Q: A tryptophan set in a helix marks the site on this target, a nuclear transport factor 2 family protein from an unclassified Aureispira, or possibly one domain of it.

The target sequence is: MNTKEFALKWIKSWNSHDLEDILNHYSEDIEITTPMIKLAGGINTGTLKGKTAVAAYWKKALEKIPDLHFELLEITESVHSIALYYKSVMNKKSIEVMFFNKEGKVNKVIAHYTS

The starting nanobody is: QVQLVESGGGLVQAGGSLRLSCAASGRTSSLAMVGWFRQAQGKEREFVATILLRVGSTYYTNSVKGRFTISRDDATNTVYLQMNSLKPEDTAIYYCAADPDLFFGVFGSERVYDYWGQGTQVTVSS

Backbone model:
Amino acid sequence: MNTKEFALKWIKSWNSHDLEDILNHYSEDIEITTPMIKLAGGINTGTLKGKTAVAAYWKKALEKIPDLHFELLEITESVHSIALYYKSVMNKKSIEVMFFNKEGKVNKVIAHYTS
Amino acid sequence: QVQLVESGGGLVQAGGSLRLSCAASGRTSSLAMVGWFRQAQGKEREFVATILLRVGSTYYTNSVKGRFTISRDDATNTVYLQMNSLKPEDTAIYYCAADPDLFFGVFGSERVYDYWGQGTQVTVSS
Repeated sequence: MNTKEFALKWIKSWNSHDLEDILNHYSEDIEITTPMIKLAGGINTGTLKGKTAVAAYWKKALEKIPDLHFELLEITESVHSIALYYKSVMNKKSIEVMFFNKEGKVNKVIAHYTS
Repeated sequence: QVQLVESGGGLVQAGGSLRLSCAASGRTSSLAMVGWFRQAQGKEREFVATILLRVGSTYYTNSVKGRFTISRDDATNTVYLQMNSLKPEDTAIYYCAADPDLFFGVFGSERVYDYWGQGTQVTVSS
């Protein structure tokens, strides 16, 4: 896998606001852990499980943030994962650690944000 | 549905204090955040403060830090904005806003809030 090419496509997908294109990076059994879900309540672990739940969450986000734009700052690699460092919304910076399955789809994400 | 009703606005001299209330009714248990926005005459509505209801975290626009405090009373489903050391530039219509979700840490854009009150006028005389 070309990790830089993946990261650029991932950023492009989000900046195009194309939910289907975004979701194509992910497996059906995707698990996303983010402080944003824990802070919003309802799910104590901060983890969304399954592509259907993630799609519903991101659909709302895209509808409410029509000017959403990410800027890639850096990428690092490990054996079966990458970490994307990027400028998110509201000038916050995020590190997303993404794990890949055998088909090259993201099946686990741990998101970090500057406080 | 959620309904929000602001109260506590009025006329106050510079240096004075006011406490705004936002009473929420309806399906309030689903709310993740409640915030305050304000709109001065001839200006765009701007973010003032928000509280994340589940964890109690609070956030403020820079111009009100140290002067304004957002708090809540879960027993009455009411969020307060305590405004101290008021300045003429704080003169505005203050709106309470709420939403059941938090996306990418965004709480300072009016577009992320589905529910809004009708506003209460705050006028600070010099």

How do they meet?

A: Mainly through the nanobody's CDR3, whose F104 reaches that tryptophan, target W14. Every structure and binding outcome here comes from computation, with nothing measured. Numbering runs sequentially along each chain, without an antibody scheme.

Q: In the first round, does S109->R bind more tightly than the starting baseline?

A: Yes, it is predicted to bind more tightly, and it becomes the baseline. Serine at this CDR3 position has no lasting contact, whereas the long, positive arginine forms a salt bridge with target D67, a likely source of the gain. Binder R111 also picks up contacts with target K64 and the backbone of E63.

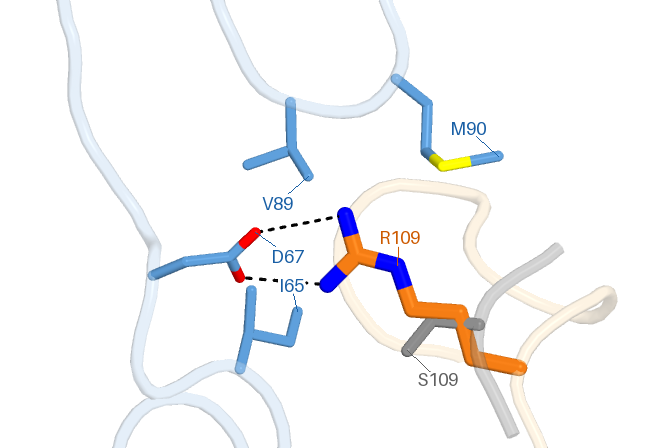
S109->R is shown near target I65, D67, V89 and M90, with the old side chain gray, the new one orange and target residues blue. In every panel, a dashed line is a polar contact in that particular model; the text goes by what most predictions agree on, which may be fewer bonds.

Q: Would L102->K outcompete the baseline?

A: No, it is predicted to lose badly. In CDR3, L102 rests against target L39 and hydrogen-bonds through its backbone to Y57. With lysine the nanobody cannot be placed reliably, perhaps because a charge suits this greasy spot poorly.

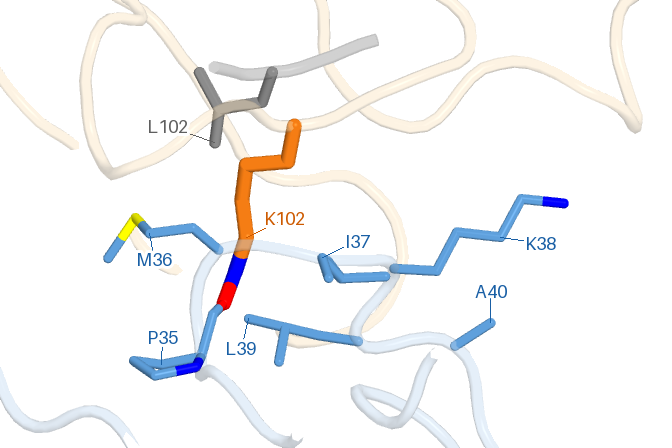
L102->K is shown with target residues P35 through A40.

Q: If A32->P were built, would it beat the baseline?

A: Probably not; it is expected to fall far short. A32, in CDR1, touches target A40, and the variant has no dependable binding arrangement. Proline restricts the backbone and removes an amide hydrogen, which may distort the loop.

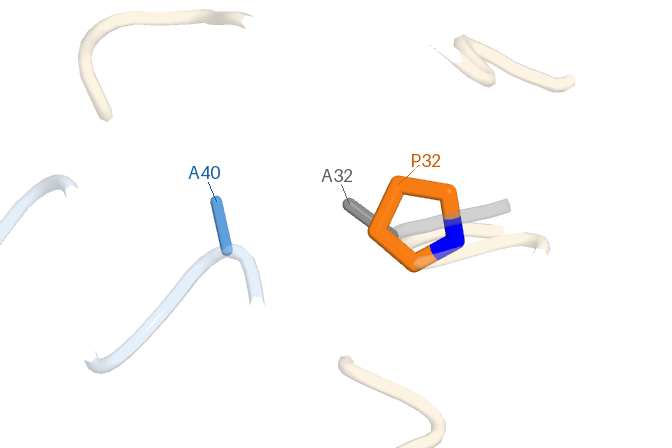
A32->P is laid onto the earlier design's pose beside target A40.

Q: Does F103->L/G105->E bind more tightly than the baseline?

A: No, far less tightly, by prediction. In CDR3, F103 lies against target helix residues Y57, K60, A61 and K64, while G105 grazes target M36 and K92. The variant's placement is uncertain, and losing the ring cannot be separated from replacing the flexible glycine.

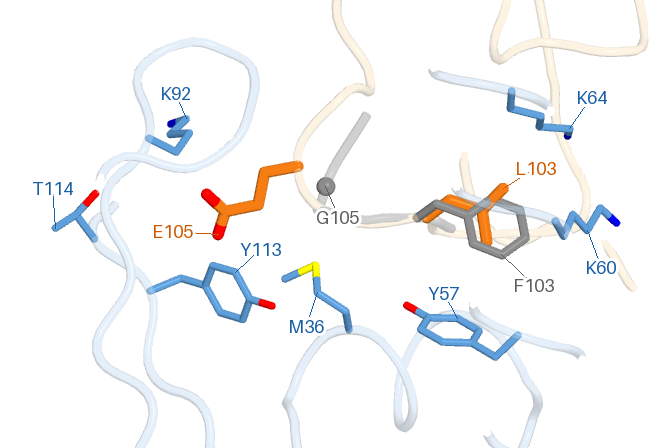
F103->L/G105->E is shown with target M36, Y57, K60, K64 and K92.

Q: Would L102->F outcompete the baseline?

A: No, it is expected to lose by a wide margin. No trustworthy pose emerges. Phenylalanine is hydrophobic too, but its ring may be too bulky for leucine's place beside target L39.

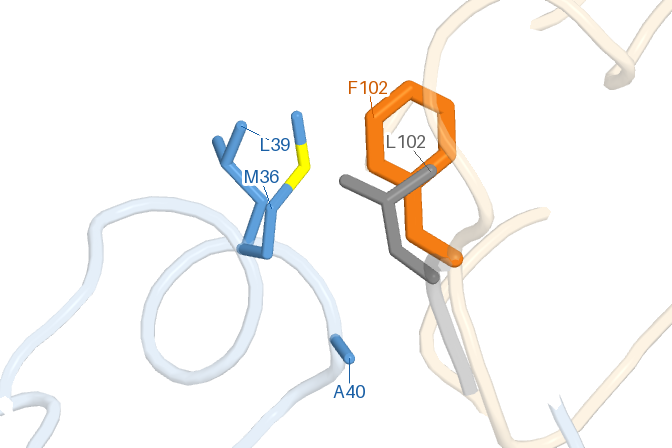
L102->F is shown with target M36, L39 and A40.

Q: Assuming A32->I/L102->F were built, would it beat the baseline?

A: Probably not; it is predicted to fall short. Binder I32 still touches target A40, binder F102 keeps the contacts with target L39 and Y57, and binder L52 now meets L39 too. Isoleucine seems to soften the cost of phenylalanine, but the contacts do not explain the remaining deficit.

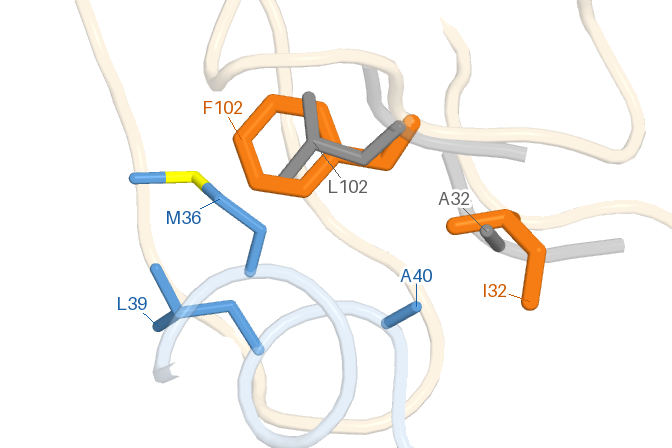
A32->I/L102->F is shown with target M36, L39 and A40.

Q: Does L102->V/G108->E bind more tightly than the baseline?

A: Yes, modelled binding is tighter, and both CDR3 mutations are kept. Valine trades target L39 for M36, adding a backbone-to-backbone hydrogen bond there and keeping the one to Y57. Where glycine had no stable partner, E108 lies against target M90 and forms a salt bridge with K92. The pose shifts: binder G105 gains a backbone hydrogen bond to target K92, while binder A32 and V55 leave target A40 and L39. Either mutation, or both, could be responsible.

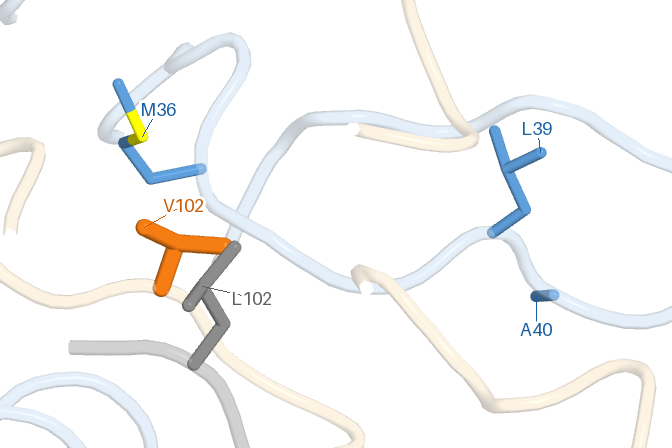
L102->V is shown with target M36, L39 and A40.

Q: Would F103->L alone outcompete this baseline?

A: No, it is predicted to lose heavily. Leucine reaches the same target helix residues, but the nanobody shifts and its V102 loses hold of target M36. The broad aromatic ring may help position the whole loop.

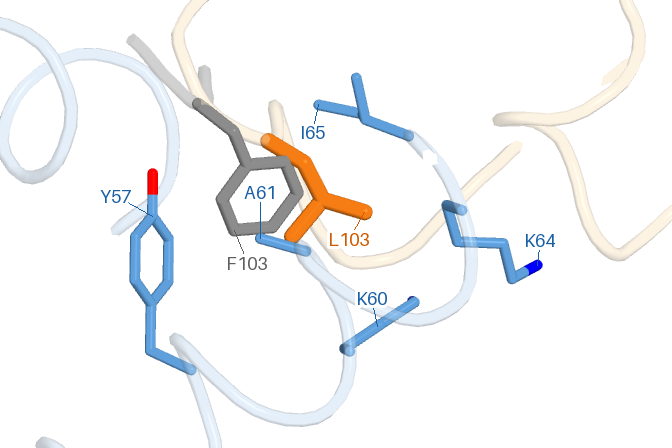
F103->L is shown with target Y57, K60, A61, K64 and I65.

Q: If P100->D were built, would it beat the baseline?

A: Probably not; weaker binding is expected. This CDR3 proline only brushes target K38, and aspartate only brushes target A40 and G41. Those contacts explain little, though proline's stiffness may support the loop.

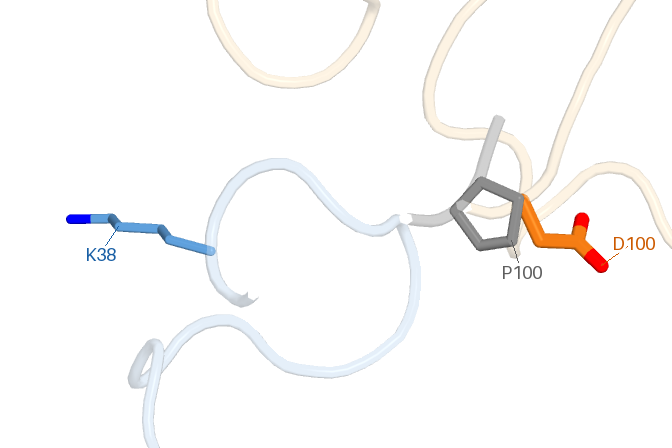
P100->D is shown with target K38.

Q: Does R54->S bind more tightly than the baseline?

A: Yes, tighter binding is predicted, and the mutation carries forward. In CDR2, arginine leans on target P35 and L39, whereas serine hydrogen-bonds to the P35 backbone. Binder V55 now meets target P35 and binder A32 meets target I37, suggesting that the smaller residue lets this edge settle closer.

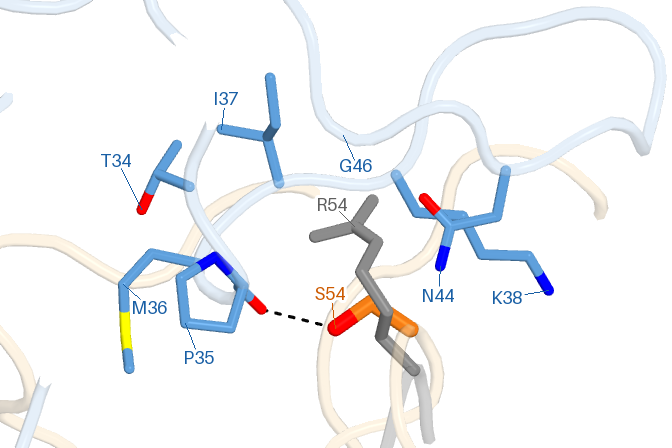
R54->S is shown with target T34 through K38, N44 and G46.

Q: Would S29->A outcompete the baseline?

A: Plausibly not; they look evenly matched in the predictions, so serine stays. Either residue at this CDR1 position merely skims the target loop around K38, so the hydroxyl seems to add little.

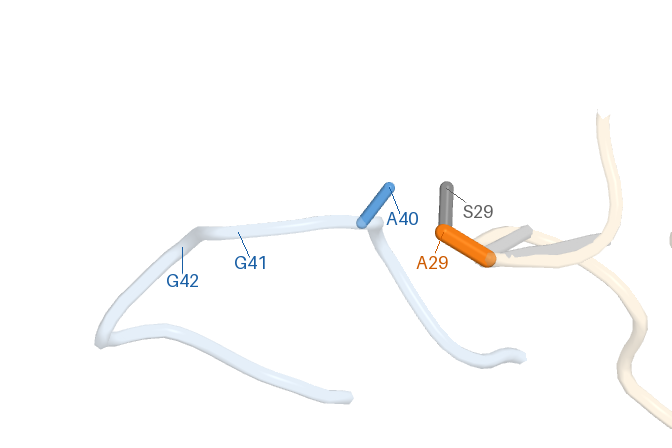
S29->A is shown with target A40, G41 and G42.

Q: Assuming R111->K were built, would it beat the baseline?

A: Probably not; they are expected to be about even, and arginine stays. In CDR3, R111 touches target P66 and hydrogen-bonds to the backbone of E63 and K64. Lysine hardly reaches K64, so those contacts apparently matter less than they appear to.

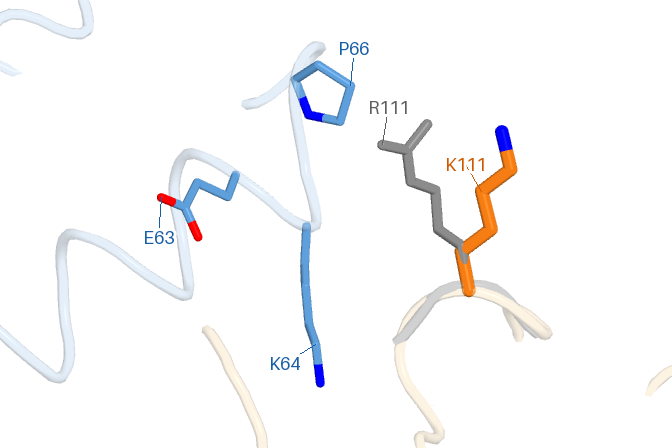
R111->K is shown with target E63, K64 and P66.

Q: Does F104->I bind more tightly than the baseline?

A: No, computed binding is far weaker. F104 nestles among target W14, A61, L68 and F70, whereas isoleucine ends up against target P35 and M36. The pose shifts, and binder S54 and V55 lose target P35. The shorter, branched side chain probably cannot fill that hydrophobic pocket.

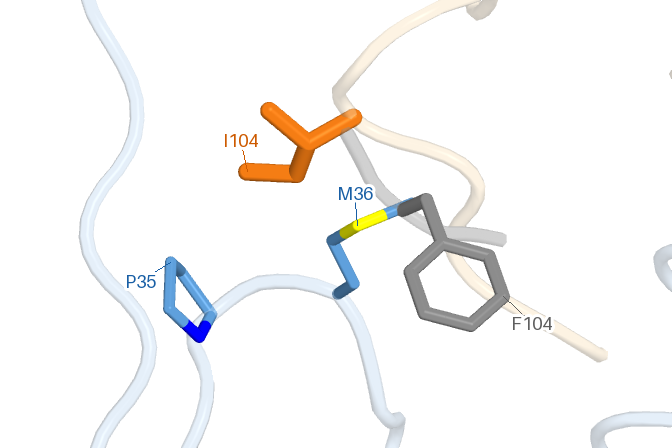
F104->I is shown with target P35 and M36, the old binder laid onto the new pose.

Q: Would F103->D outcompete the baseline?

A: No, it is predicted to lose by a long way. Aspartate keeps target A61 but gives up Y57, K60 and K64. An acid might seem suited to nearby lysines, but their long hydrocarbon stems may be what this position needs to cover.

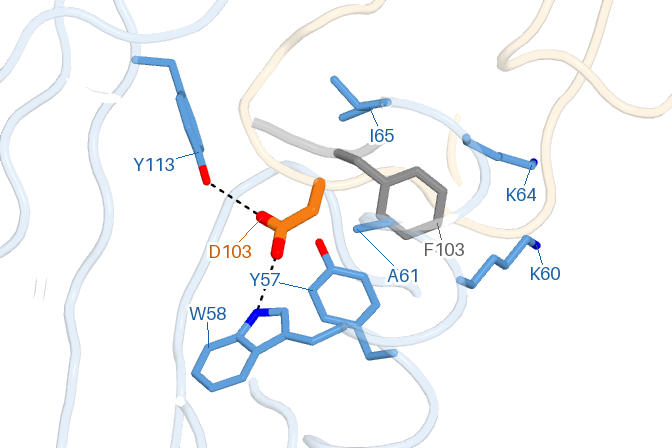
F103->D is shown with target Y57, W58, K60, A61 and K64.

Q: If D101->E were built, would it beat the baseline?

A: Probably not; the prediction is roughly a tie, and aspartate stays. Both acids at this CDR3 position touch target Y57 and form a salt bridge with K60, whose flexibility may absorb the extra length.

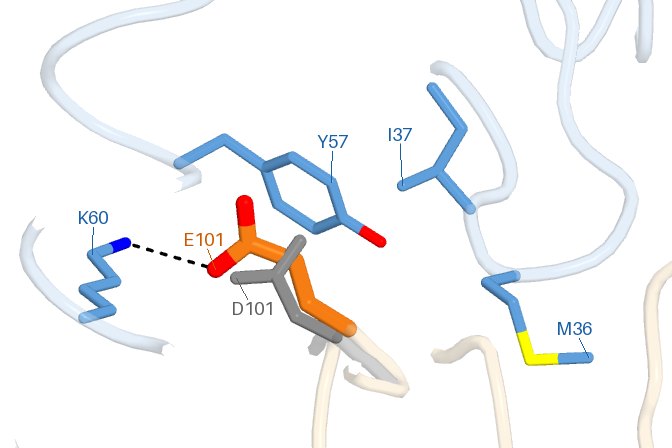
D101->E is shown with target M36, I37, Y57 and K60.

Q: Does F103->G/R111->Y bind more tightly than the baseline?

A: No, it is modelled as binding far less tightly. The variant finds no reliable placement. Glycine removes the ring lying along the target helix, and tyrosine replaces the arginine bonded to target E63 and K64. Earlier rounds make the lost ring the likelier cause, but this pair cannot settle that.

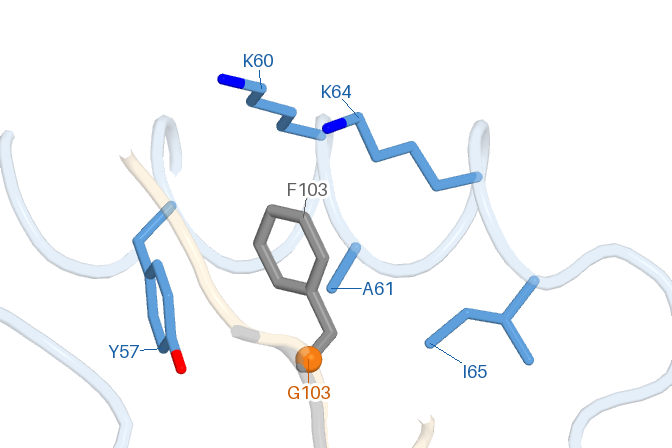
F103->G is shown with target Y57, K60, A61, K64 and I65.

Q: Would F107->E outcompete the baseline?

A: No, it is expected to lose heavily. Both residues at this CDR3 position only graze target K92, so direct contacts do not explain it. Binder V102 loses its backbone bond to target M36, and binder A32 and Y59 lose target I37 and S115, hinting at an indirect effect on loop shape.

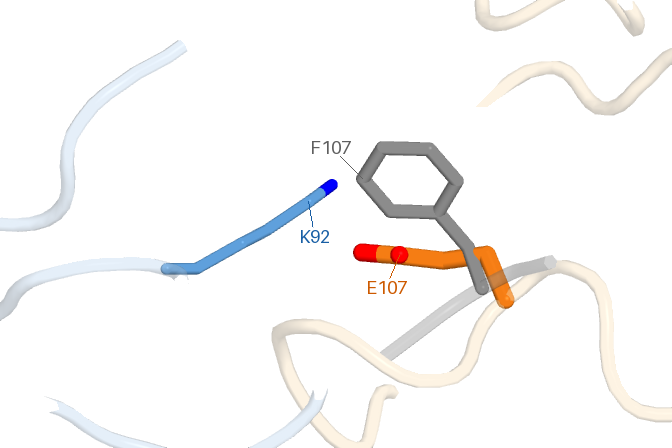
F107->E is shown with target K92.

Q: Which design comes out best overall?

A: The one carrying R54->S/L102->V/G108->E/S109->R. It is predicted to bind far better than the start, with a confidently modelled interface.

Its sequence is: QVQLVESGGGLVQAGGSLRLSCAASGRTSSLAMVGWFRQAQGKEREFVATILLSVGSTYYTNSVKGRFTISRDDATNTVYLQMNSLKPEDTAIYYCAADPDVFFGVFERERVYDYWGQGTQVTVSS

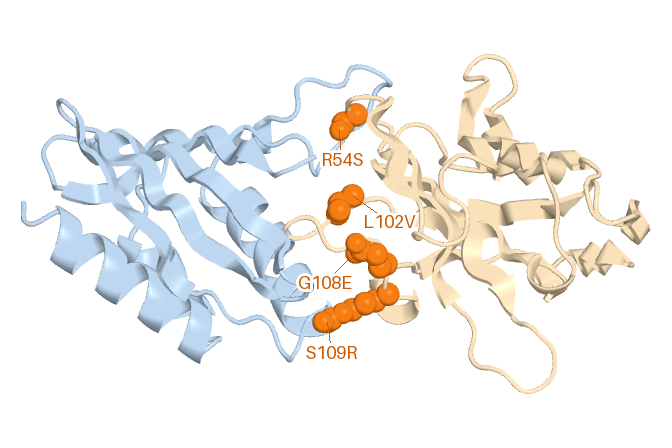
The whole final complex is shown with the target pale blue, the binder pale orange and side chains that differ from the start as orange spheres.

Q: What does this target want from a binder?

A: The predictions favor an aromatic core in CDR3, with F103 along the target helix from Y57 to K64 and F104 in the pocket by target W14. Around it they favor complementary charges: an acid at binder 101 for target K60, binder D99 and D114 for target K64, and binder R109 for target D67. Binder V102 and E108, facing target M36 and K92, are favored as a pair, and a small hydrogen-bonding residue at binder 54 suits the backbone of target P35.

On the binder, they disfavor giving up either core ring, lysine or phenylalanine at 102, proline at 32, and acids in place of P100 or F107, even though those residues scarcely meet the target.